# Substitutions in a minibinder against an AA1-like domain-containing protein

The target was an AA1-like domain-containing protein from Pleosporales.

Target sequence: MQFKNTAFVALLAAIPNIVNAAPTDATAHSLESRQQTKETVYLTNCGSTSEFSYYKSGHNSENRSPPDDRCKFTTGNNLPINWEFSFHKCTFGSGVSFETQLGGGVQPNEFIGTGIQRVPNKTPKTFDCFMDNGRILYRDGSVECKAIHWCNPR

Starting binder sequence: VSPFLEGLSPEEQLRLLIEMRERFGGNRERWARLPPEQFAAAEEFLDRFRVPENAEELLAEYEEPRRQ

Predicted complex (target, then binder):
């Protein structure tokens, strides 16, 4: 291993960063901390539709596991939501609602705005929202659902 | 006050508005280069988060118990 590996692989095959398609690399960056301790709401595009995808505290959102709950947006134009610079609200089947007010961002994990979770008869809970990188969050059948933004409690 | 802020305490509203101003203040120039319809939406967004000129002073009042 050491013999050829270090000599040749370092030049050619050692470009493994390319090969690495590594979920490992993706899981090593800041996304890792989001699922360990805090619930997360993703602003998700599933082809021509959009949703809030809810992951409970401790639920790993980096292994293509589907969300614990989804709140689907009904749009009149069969296009995914343009999330930035606009207000969006969806009420989950439980009666809990989530609302977002976002500005614009470019870099992954850049702060982009605010989310608010509303539970009937309880004080609203505020979330900070950030850019995601468009990674595949999970698959709904053949449709890839991509994380556009992510929000967790302040 | 935007309907989005309803239900938050006055202190929480001020903290949120101040944070939005601080975090988005550096983005104004970037947003001015957006296509016209998207820039108009960005302007409406900023208007919803307009921060009082004395916001830090008002917030300090809430950090002390019971003002007003």
């Amino acid at each position: 291993m050491q013999f050829k590996n270090t000599a040749f692989v370092a030049l050619l095959a050692a470009i493994p960063n390319i090969v690495n398609a590594a979920p490992t690399d993706a899981t090593a960056h800041s996304l890792e901390s989001r699922q360990q301790t805090k619930e997360t709401v993703y602003l998700t595009n599933c082809g021509s539709t959009s949703e809030f995808s809810y992951y409970k505290s401790g639920h790993n959102s980096e292994n293509r596991s589907p969300p614990d709950d989804r709140c689907k947006f009904t749009t009149g134009n069969n296009l995914p939501i343009n999330w930035e610079f606009s207000f969006h609200k969806c009420t989950f089947g439980s009666g809990v609602s989530f609302e977002t007010q976002l500005g614009g961002g470019v870099q992954p994990n850049e702060f982009i705005g605010t989310g608010i979770q509303r539970v009937p008869n309880k004080t609203p809970k505020t979330f900070d929202c950030f850019m995601d990188n468009g990674r595949i969050l999970y698959r709904d059948g053949s449709v890839e659902c991509k994380a556009i933004h992510w929000c967790n409690p302040r | 006050v935007s309907p989005f802020l309803e239900g938050l305490s006055p202190e929480e509203q001020l903290r949120l508005l101040i944070e939005m101003r601080e975090r988005f203040g550096g983005n104004r120039e970037r947003w001015a280069r957006l296509p016209p319809e998207q820039f108009a939406a960005a302007e409406e967004f900023l208007d919803r988060f307009r921060v009082p000129e004395n916001a830090e002073e008002l917030l300090a009042e809430y950090e002390e118990p019971r003002r007003q």

All structures and outcomes described here were predicted by computation, and none was measured in the laboratory.

## Trial 1: p.Leu8Ile + p.Ala42Leu

With p.Leu8Ile + p.Ala42Leu in the binder, predicted affinity fell below that of the starting design. Leu8, in a loop, had rested against target Pro124 and Thr126, and Ala42, in helix 3, against target Phe85. The variant could not be placed reliably on the target. Either the shifted branching at position 8 or the added bulk at 42 may have spoiled the fit, and both were dropped.

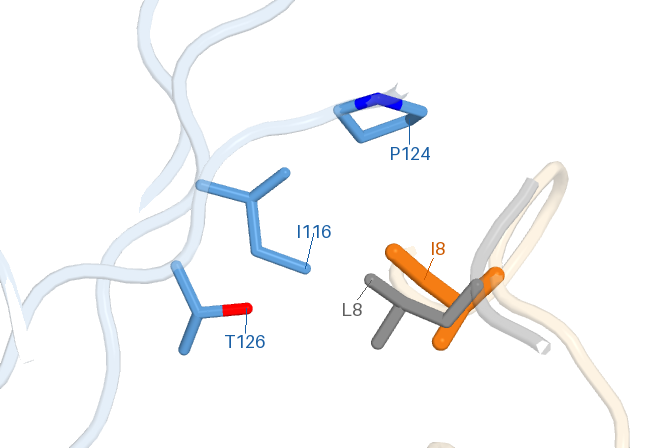
The p.Leu8Ile substitution near target Ile116, Pro124 and Thr126, with the old side chain in gray, the new one in orange and target residues in blue. Here and below, any dashes link polar atoms that lie close in one sampled model; the text goes by what most predictions agree on, which may be fewer bonds.

## Trial 2: p.Arg23Trp

The p.Arg23Trp variant underperformed the starting design in silico. Arg23, in helix 1, had lain against target Phe111. Tryptophan might seem a natural partner for an aromatic ring, but no dependable binding arrangement emerged. The site may suit a flexible, positively charged chain better than a broad, rigid one.

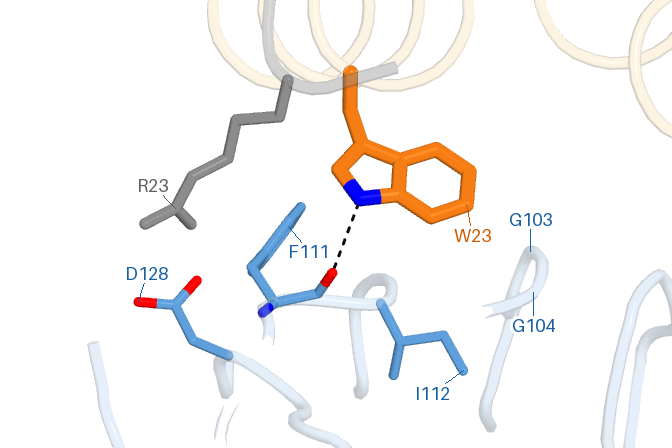
Position 23 in p.Arg23Trp, with target Phe111, Ile112 and Asp128.

## Trial 3: p.Leu34Ile + p.Arg48Tyr

Predicted binding was much weaker with p.Leu34Ile + p.Arg48Tyr. Loop residue Leu34 had packed against target Phe85, while Arg48 in helix 3 had hydrogen-bonded to target Gln101. The variant's position on the target was uncertain. Tyrosine may have failed to reproduce arginine's hydrogen bond, or isoleucine may have fitted the ring poorly.

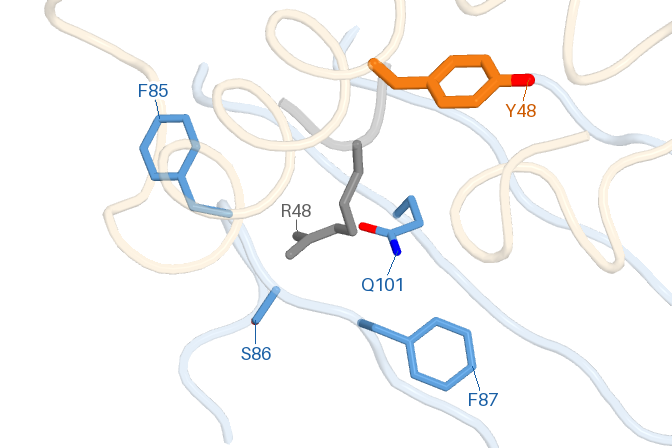
The p.Arg48Tyr variant laid onto the earlier pose, beside target Phe85, Ser86, Phe87 and Gln101.

## Trial 4: p.Glu6Ser + p.Gln38His

Combining p.Glu6Ser + p.Gln38His made predicted affinity fall sharply. The loop backbone at Glu6 had hydrogen-bonded to target Arg118, and Gln38 in helix 3 had only grazed target Phe85. Serine could in principle keep a backbone bond, so the old contacts did not readily explain the loss, and the modelled complex was too uncertain to reveal new ones.

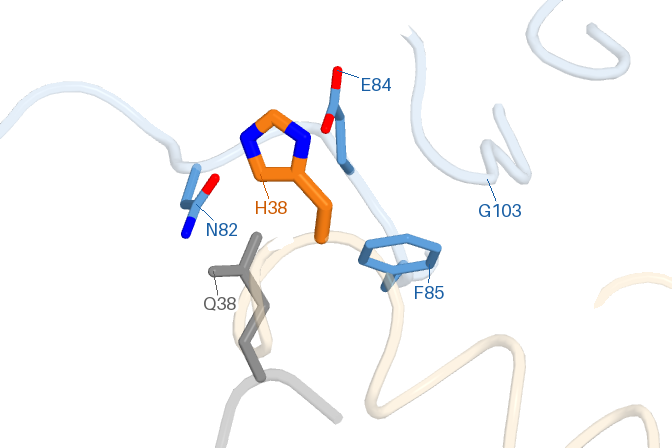
The p.Gln38His variant superposed on the earlier pose, near target Asn82, Glu84 and Phe85.

## Trial 5: p.Phe45Ala

On its own, p.Phe45Ala left predicted binding far weaker. From helix 3, the Phe45 ring had covered target Phe85, Gln101, Leu102 and Gly103. With just a methyl group in its place, the binder had no convincing position on the target. The ring probably served as an anchor, burying a surface that alanine could not reach.

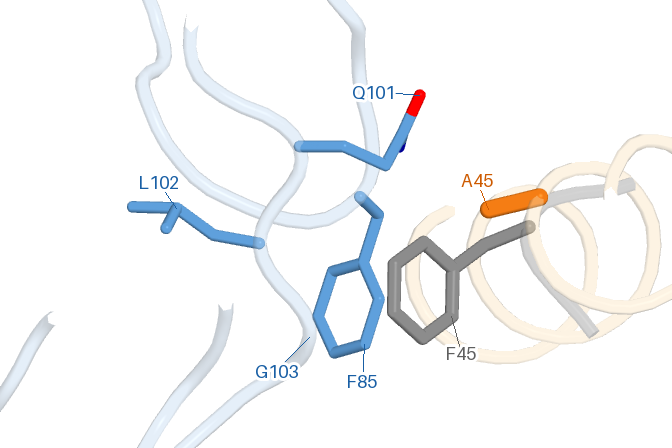
The p.Phe45Ala site among target Phe85, Gln101, Leu102 and Gly103.

## Trial 6: p.Tyr62Ala

Predicted affinity was essentially unchanged by p.Tyr62Ala. Position 62, in helix 4, made no lasting contact with the target as either residue. Removing an aromatic ring thus mattered little away from the interface, in contrast to position 45. The starting design remained the best design so far.

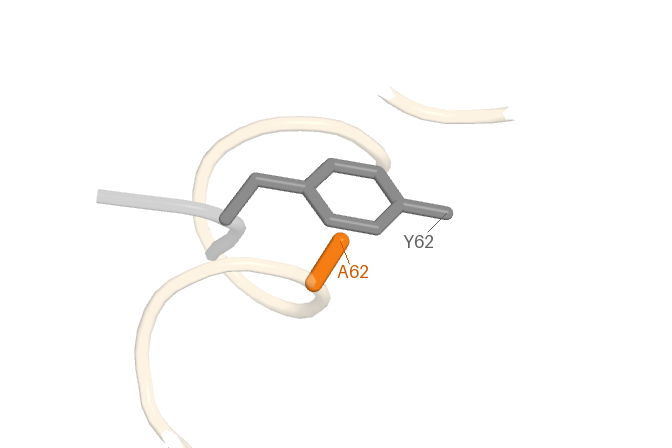
The p.Tyr62Ala site, with no target residue close enough to be drawn.

## Trial 7: p.Ser2Asn

The p.Ser2Asn variant outperformed the starting design in silico and became the best design so far. In the binder's N-terminal loop, both serine and asparagine merely brushed target Gln101. An amide can both donate and accept hydrogen bonds, which could suit a neighboring glutamine, but the contacts themselves did not explain the gain.

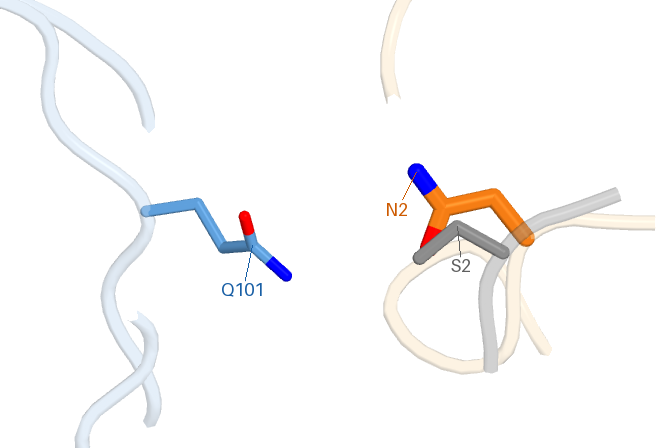
The p.Ser2Asn substitution next to target Gln101.

## Trial 8: p.Phe49Tyr

Adding p.Phe49Tyr made predicted binding weaker than in the best design so far. Either ring, projecting from helix 3, packed against target Gln101, but binder Leu8 lost its contact with target Thr126. The added hydroxyl gained no hydrogen bond to the target and may have nudged the binder out of place. Phe49 was retained.

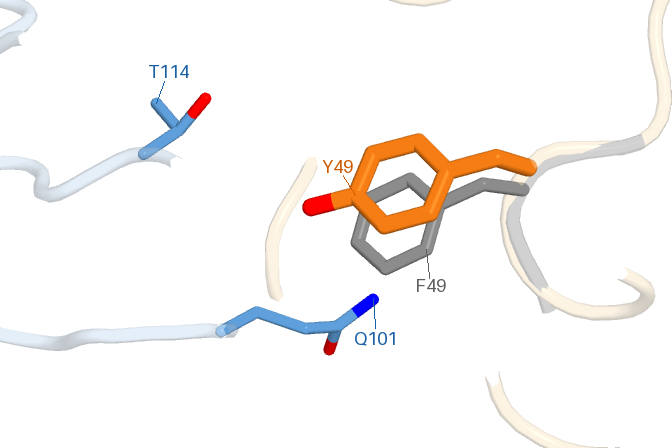
The p.Phe49Tyr site near target Gln101 and Thr114, with the old binder laid onto the new pose.

## Trial 9: p.Gln38Arg + p.Ala40Arg

Predicted affinity rose greatly with p.Gln38Arg + p.Ala40Arg, and both helix 3 substitutions were carried forward. Where Gln38 had skimmed target Phe85, Arg38 packed against it and formed a salt bridge with target Glu84. Arginine's long chain and charged tip can serve such neighbors at once. Position 40 had no stable target contact before or after.

Elsewhere, binder Asn2 gained a hydrogen bond to target Gln101 and binder Pro3 settled against target Phe87, while binder Leu8 left target Thr126. The contacts pointed to Arg38, although this trial alone could not apportion the gain.

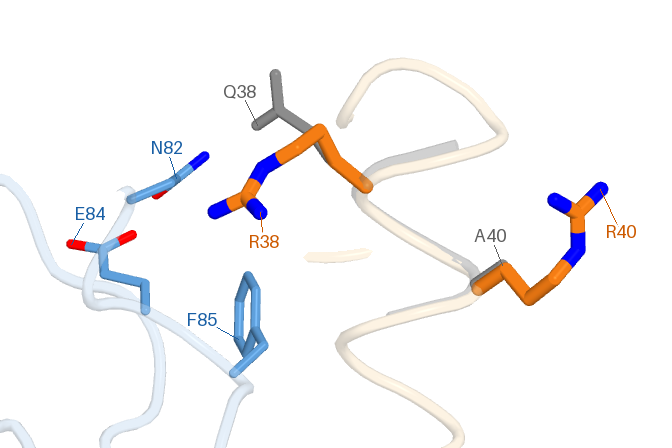
The p.Gln38Arg + p.Ala40Arg pair with target Asn82, Glu84 and Phe85.

## Trial 10: p.Gly7Leu + p.Leu8Trp

The p.Gly7Leu + p.Leu8Trp variant greatly underperformed the best design so far in silico. Both loop residues had lightly touched target Pro124, and Gly7 also target Arg118. Their larger replacements yielded no trustworthy complex. Glycine permits backbone angles that leucine disfavors, so the loop may have been distorted, or the tryptophan may have lacked room.

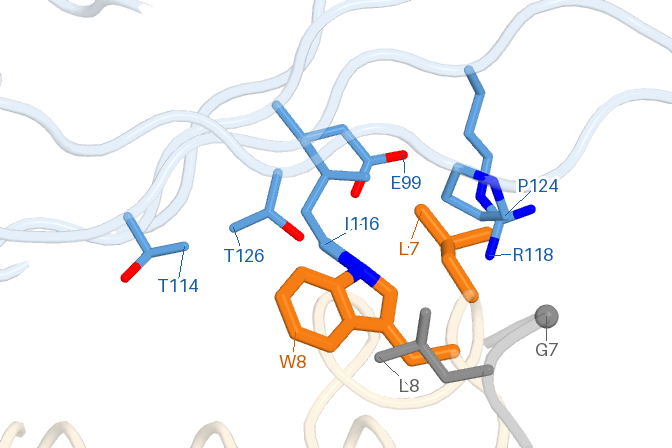
The p.Gly7Leu + p.Leu8Trp pair near target Ile116, Arg118, Pro124 and Thr126.

## Trial 11: p.Arg38Gln

The reversion p.Arg38Gln made predicted affinity fall steeply. The salt bridge to target Glu84 vanished, contact with target Phe85 became marginal again, and binder Ala41 also came off that ring. Because Arg40 was still present, this trial isolated Arg38 as important and suggested that it had supplied much of the gain in trial 9. Arg38 stayed.

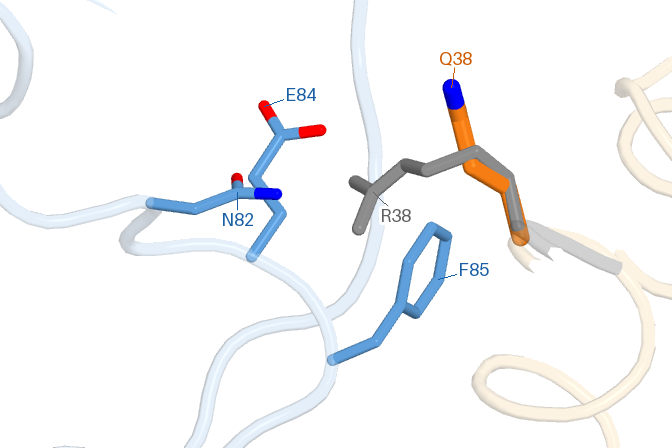
The p.Arg38Gln reversion beside target Asn82, Glu84 and Phe85.

## Trial 12: p.Glu19Gln + p.Phe24Ile

With p.Glu19Gln + p.Phe24Ile in helix 1, predicted binding was much weaker. Glu19 had formed a salt bridge with target Arg154 while lying near the like-charged target Asp128. Gln19 removed that charge conflict and packed against target Phe111, but held Arg154 by only a hydrogen bond. Ile24 kept phenylalanine's contacts with target Phe111 and Ile112 while losing target Gly103 and Gly113.

Binder Leu8 and Met20 gained packing on target Thr126 and Gly113, respectively, and binder Pro3 left target Phe87. Glycines expose backbone that a flat ring covers well, so losing Phe24 plausibly hurt, but so might losing the salt bridge.

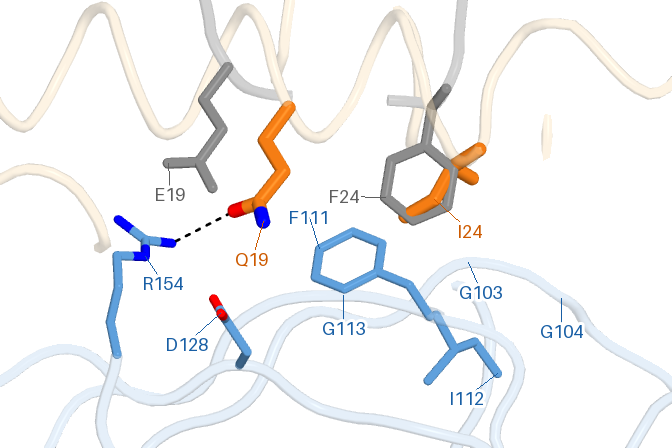
The p.Glu19Gln + p.Phe24Ile pair with target Gly103, Phe111, Ile112, Gly113, Asp128 and Arg154.

## Trial 13: p.Arg23Lys

The p.Arg23Lys variant performed about as well in silico as the best design so far. In that design, Arg23 packed against target Phe111 and also formed a salt bridge with target Asp128. Lysine kept the packing, lost the bridge and approached the like-charged target Arg154. The bridge therefore seemed dispensable, and given the tryptophan result, a slender, flexible chain may have mattered more. Arg23 was kept.

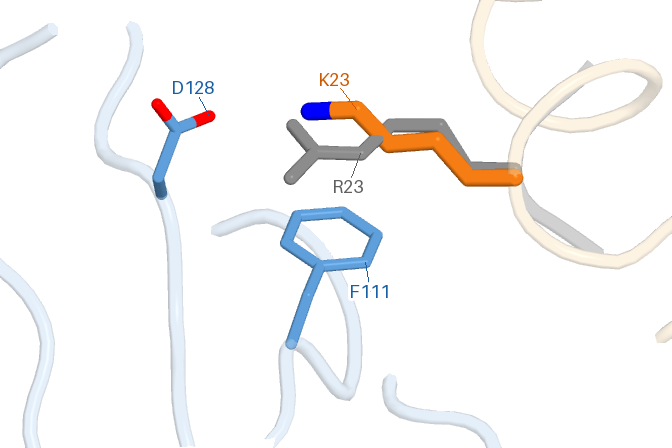
The p.Arg23Lys substitution by target Phe111 and Asp128.

## Trial 14: p.Met20Tyr

With p.Met20Tyr, predicted binding was stronger, and the variant became the best design so far. Met20 in helix 1 had scarcely reached the target strand at Gly113 and Thr114. Tyr20 packed on both and hydrogen-bonded to the backbone of target Gln101 and Thr114, as well as to the Thr114 side chain. A ring tipped with a hydroxyl apparently suited this exposed, polar surface.

Binder Leu8 also gained contact with target Ile116. The design improved even though the salt bridge from binder Arg38 to target Glu84 was lost.

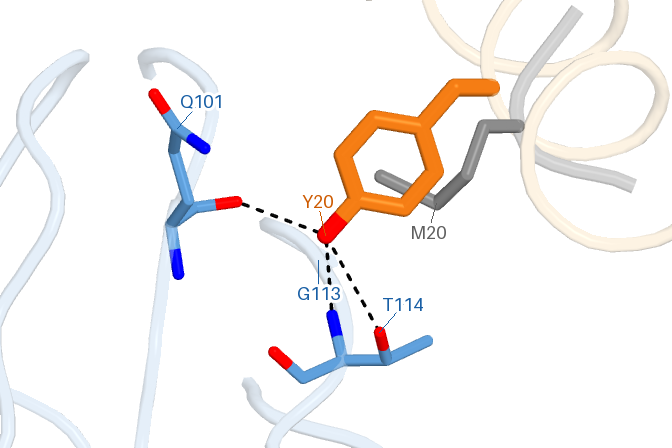
The p.Met20Tyr substitution with target Gln101, Gly113 and Thr114.

## Trial 15: p.Phe4Trp

Predicted affinity fell with p.Phe4Trp. Loop residue Phe4 had nestled among target Phe87, Glu99, Thr100, Gln101 and Ile116. Tryptophan gained a backbone hydrogen bond to target Arg118 but no longer packed on Glu99 or Thr100. Target Gln101 also lost its hydrogen bonds with binder Asn2 and Arg48 and its packing with binder Phe49. The larger ring probably sat differently and disturbed its neighbors.

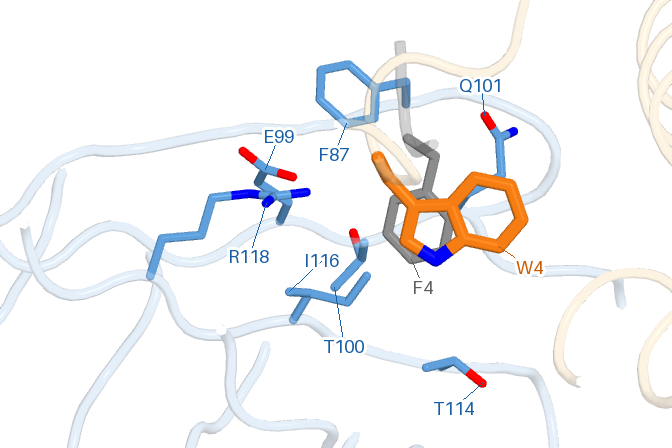
The p.Phe4Trp site among target Phe87, Glu99, Thr100, Gln101, Ile116 and Arg118.

## Trial 16: p.Arg30Tyr + p.Trp31Gln

In silico, p.Arg30Tyr + p.Trp31Gln underperformed the best design so far. In helix 2, Arg30 had formed a salt bridge with target Glu110, and Trp31 had covered target Phe85, Gly103 and Gly104. Tyr30 instead packed against Phe85 and hydrogen-bonded to the Gly104 backbone, while Gln31 made no persistent contact. The new ring apparently could not make up for the combined loss of charge pairing and tryptophan packing.

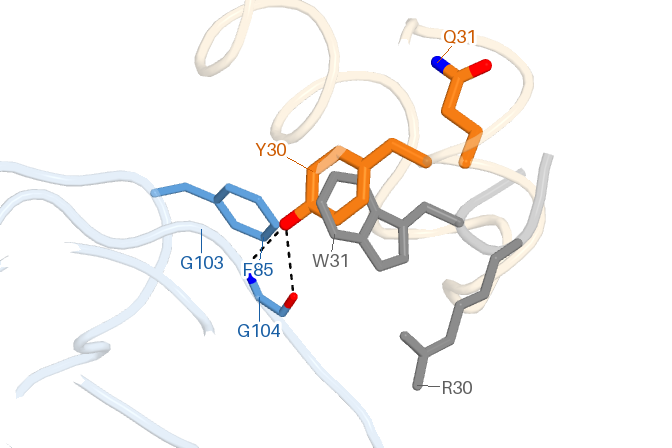
The p.Arg30Tyr + p.Trp31Gln pair near target Phe85, Gly103 and Gly104, with the old binder laid onto the new pose.

## Trial 17: p.Ala41Leu + p.Phe45Leu

Predicted binding became far weaker with p.Ala41Leu + p.Phe45Leu. Both helix 3 residues had touched target Phe85, with Phe45 extending across target Gln101 to Gly103. No reliable placement was found for the variant. In keeping with trial 5, position 45 may need an aromatic ring, although crowding by Leu41 could equally have been responsible.

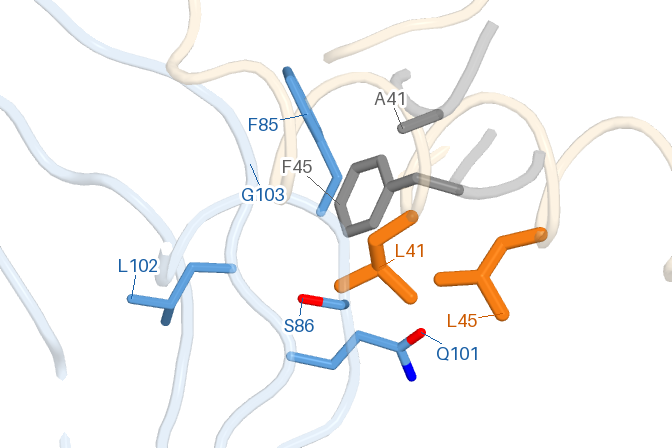
The p.Ala41Leu + p.Phe45Leu variant laid onto the earlier pose, with target Phe85, Gln101, Leu102 and Gly103.

## Trial 18: p.Ala42Tyr

The p.Ala42Tyr substitution made predicted affinity fall. Tyrosine packed on target Phe85, as alanine had, but other contacts shifted. Binder Glu19 met target Phe111 and moved away from target Asp128, and binder Arg38 reached target Asn82. Meanwhile, binder Pro3 and Leu8 lost target Phe87 and Ile116, respectively. The extra bulk may have tilted the binder at the expense of its N-terminal loop, and Ala42 was retained.

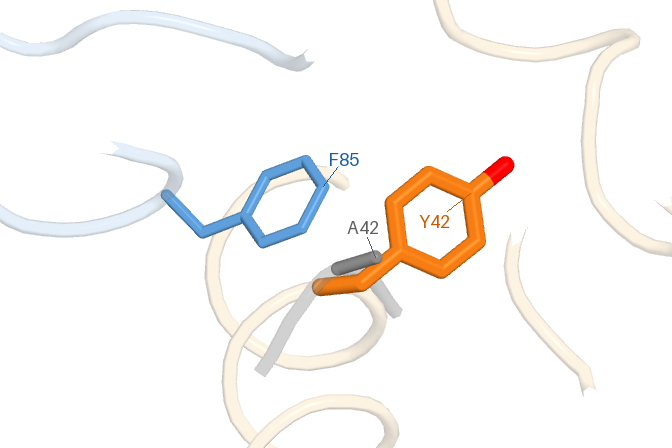
The p.Ala42Tyr substitution against target Phe85.

## The resulting design

The best design overall came from trial 14 and carried p.Ser2Asn + p.Met20Tyr + p.Gln38Arg + p.Ala40Arg. It far outperformed the starting design in silico, and its interface was predicted with confidence.

Final binder sequence: VNPFLEGLSPEEQLRLLIEYRERFGGNRERWARLPPERFRAAEEFLDRFRVPENAEELLAEYEEPRRQ

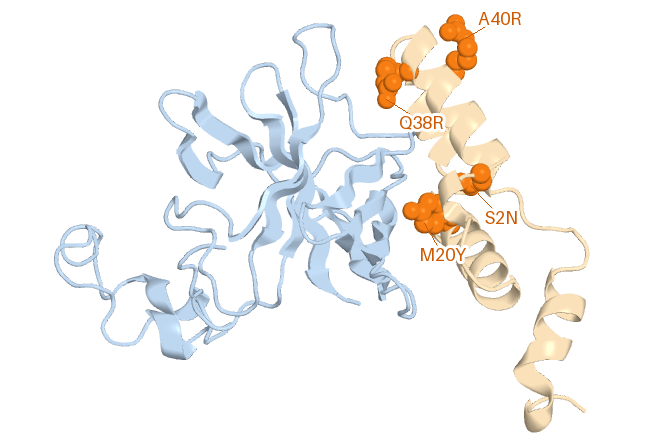
The whole final complex, with the target in pale blue, the binder in pale orange and side chains that differ from the start as orange spheres.

## What the predictions favored against this target

The predictions favored surrounding target Phe85 with binder Trp31, Leu34, Arg38, Ala41, Ala42 and Phe45. The evidence was clearest for Phe45 and Arg38. In the final model, Arg38 packed on Phe85 and hydrogen-bonded to the backbone of target Glu84, so its reach may have counted as well as its charge.

Along target Gly113 and Thr114, they favored a ring able to hydrogen-bond, as in binder Tyr20, with Phe24 covering the nearby target glycines. Around target Gln101, phenylalanine was preferred at binder positions 4 and 49 and asparagine at 2, alongside the hydrogen-bonding Arg48. Position 23 accepted arginine or lysine against target Phe111. Salt bridges from binder Glu19 to target Arg154 and from binder Arg30 to target Glu110 persisted, though neither was tested alone.

The predictions argued against trimming Phe45, shortening Arg38 to glutamine, or placing tryptophan at binder positions 4 or 23 and tyrosine at 42 or 49. Added bulk helped at positions 20 and 38, where the original side chain had fallen short of the target and its replacement could both pack and make polar contacts.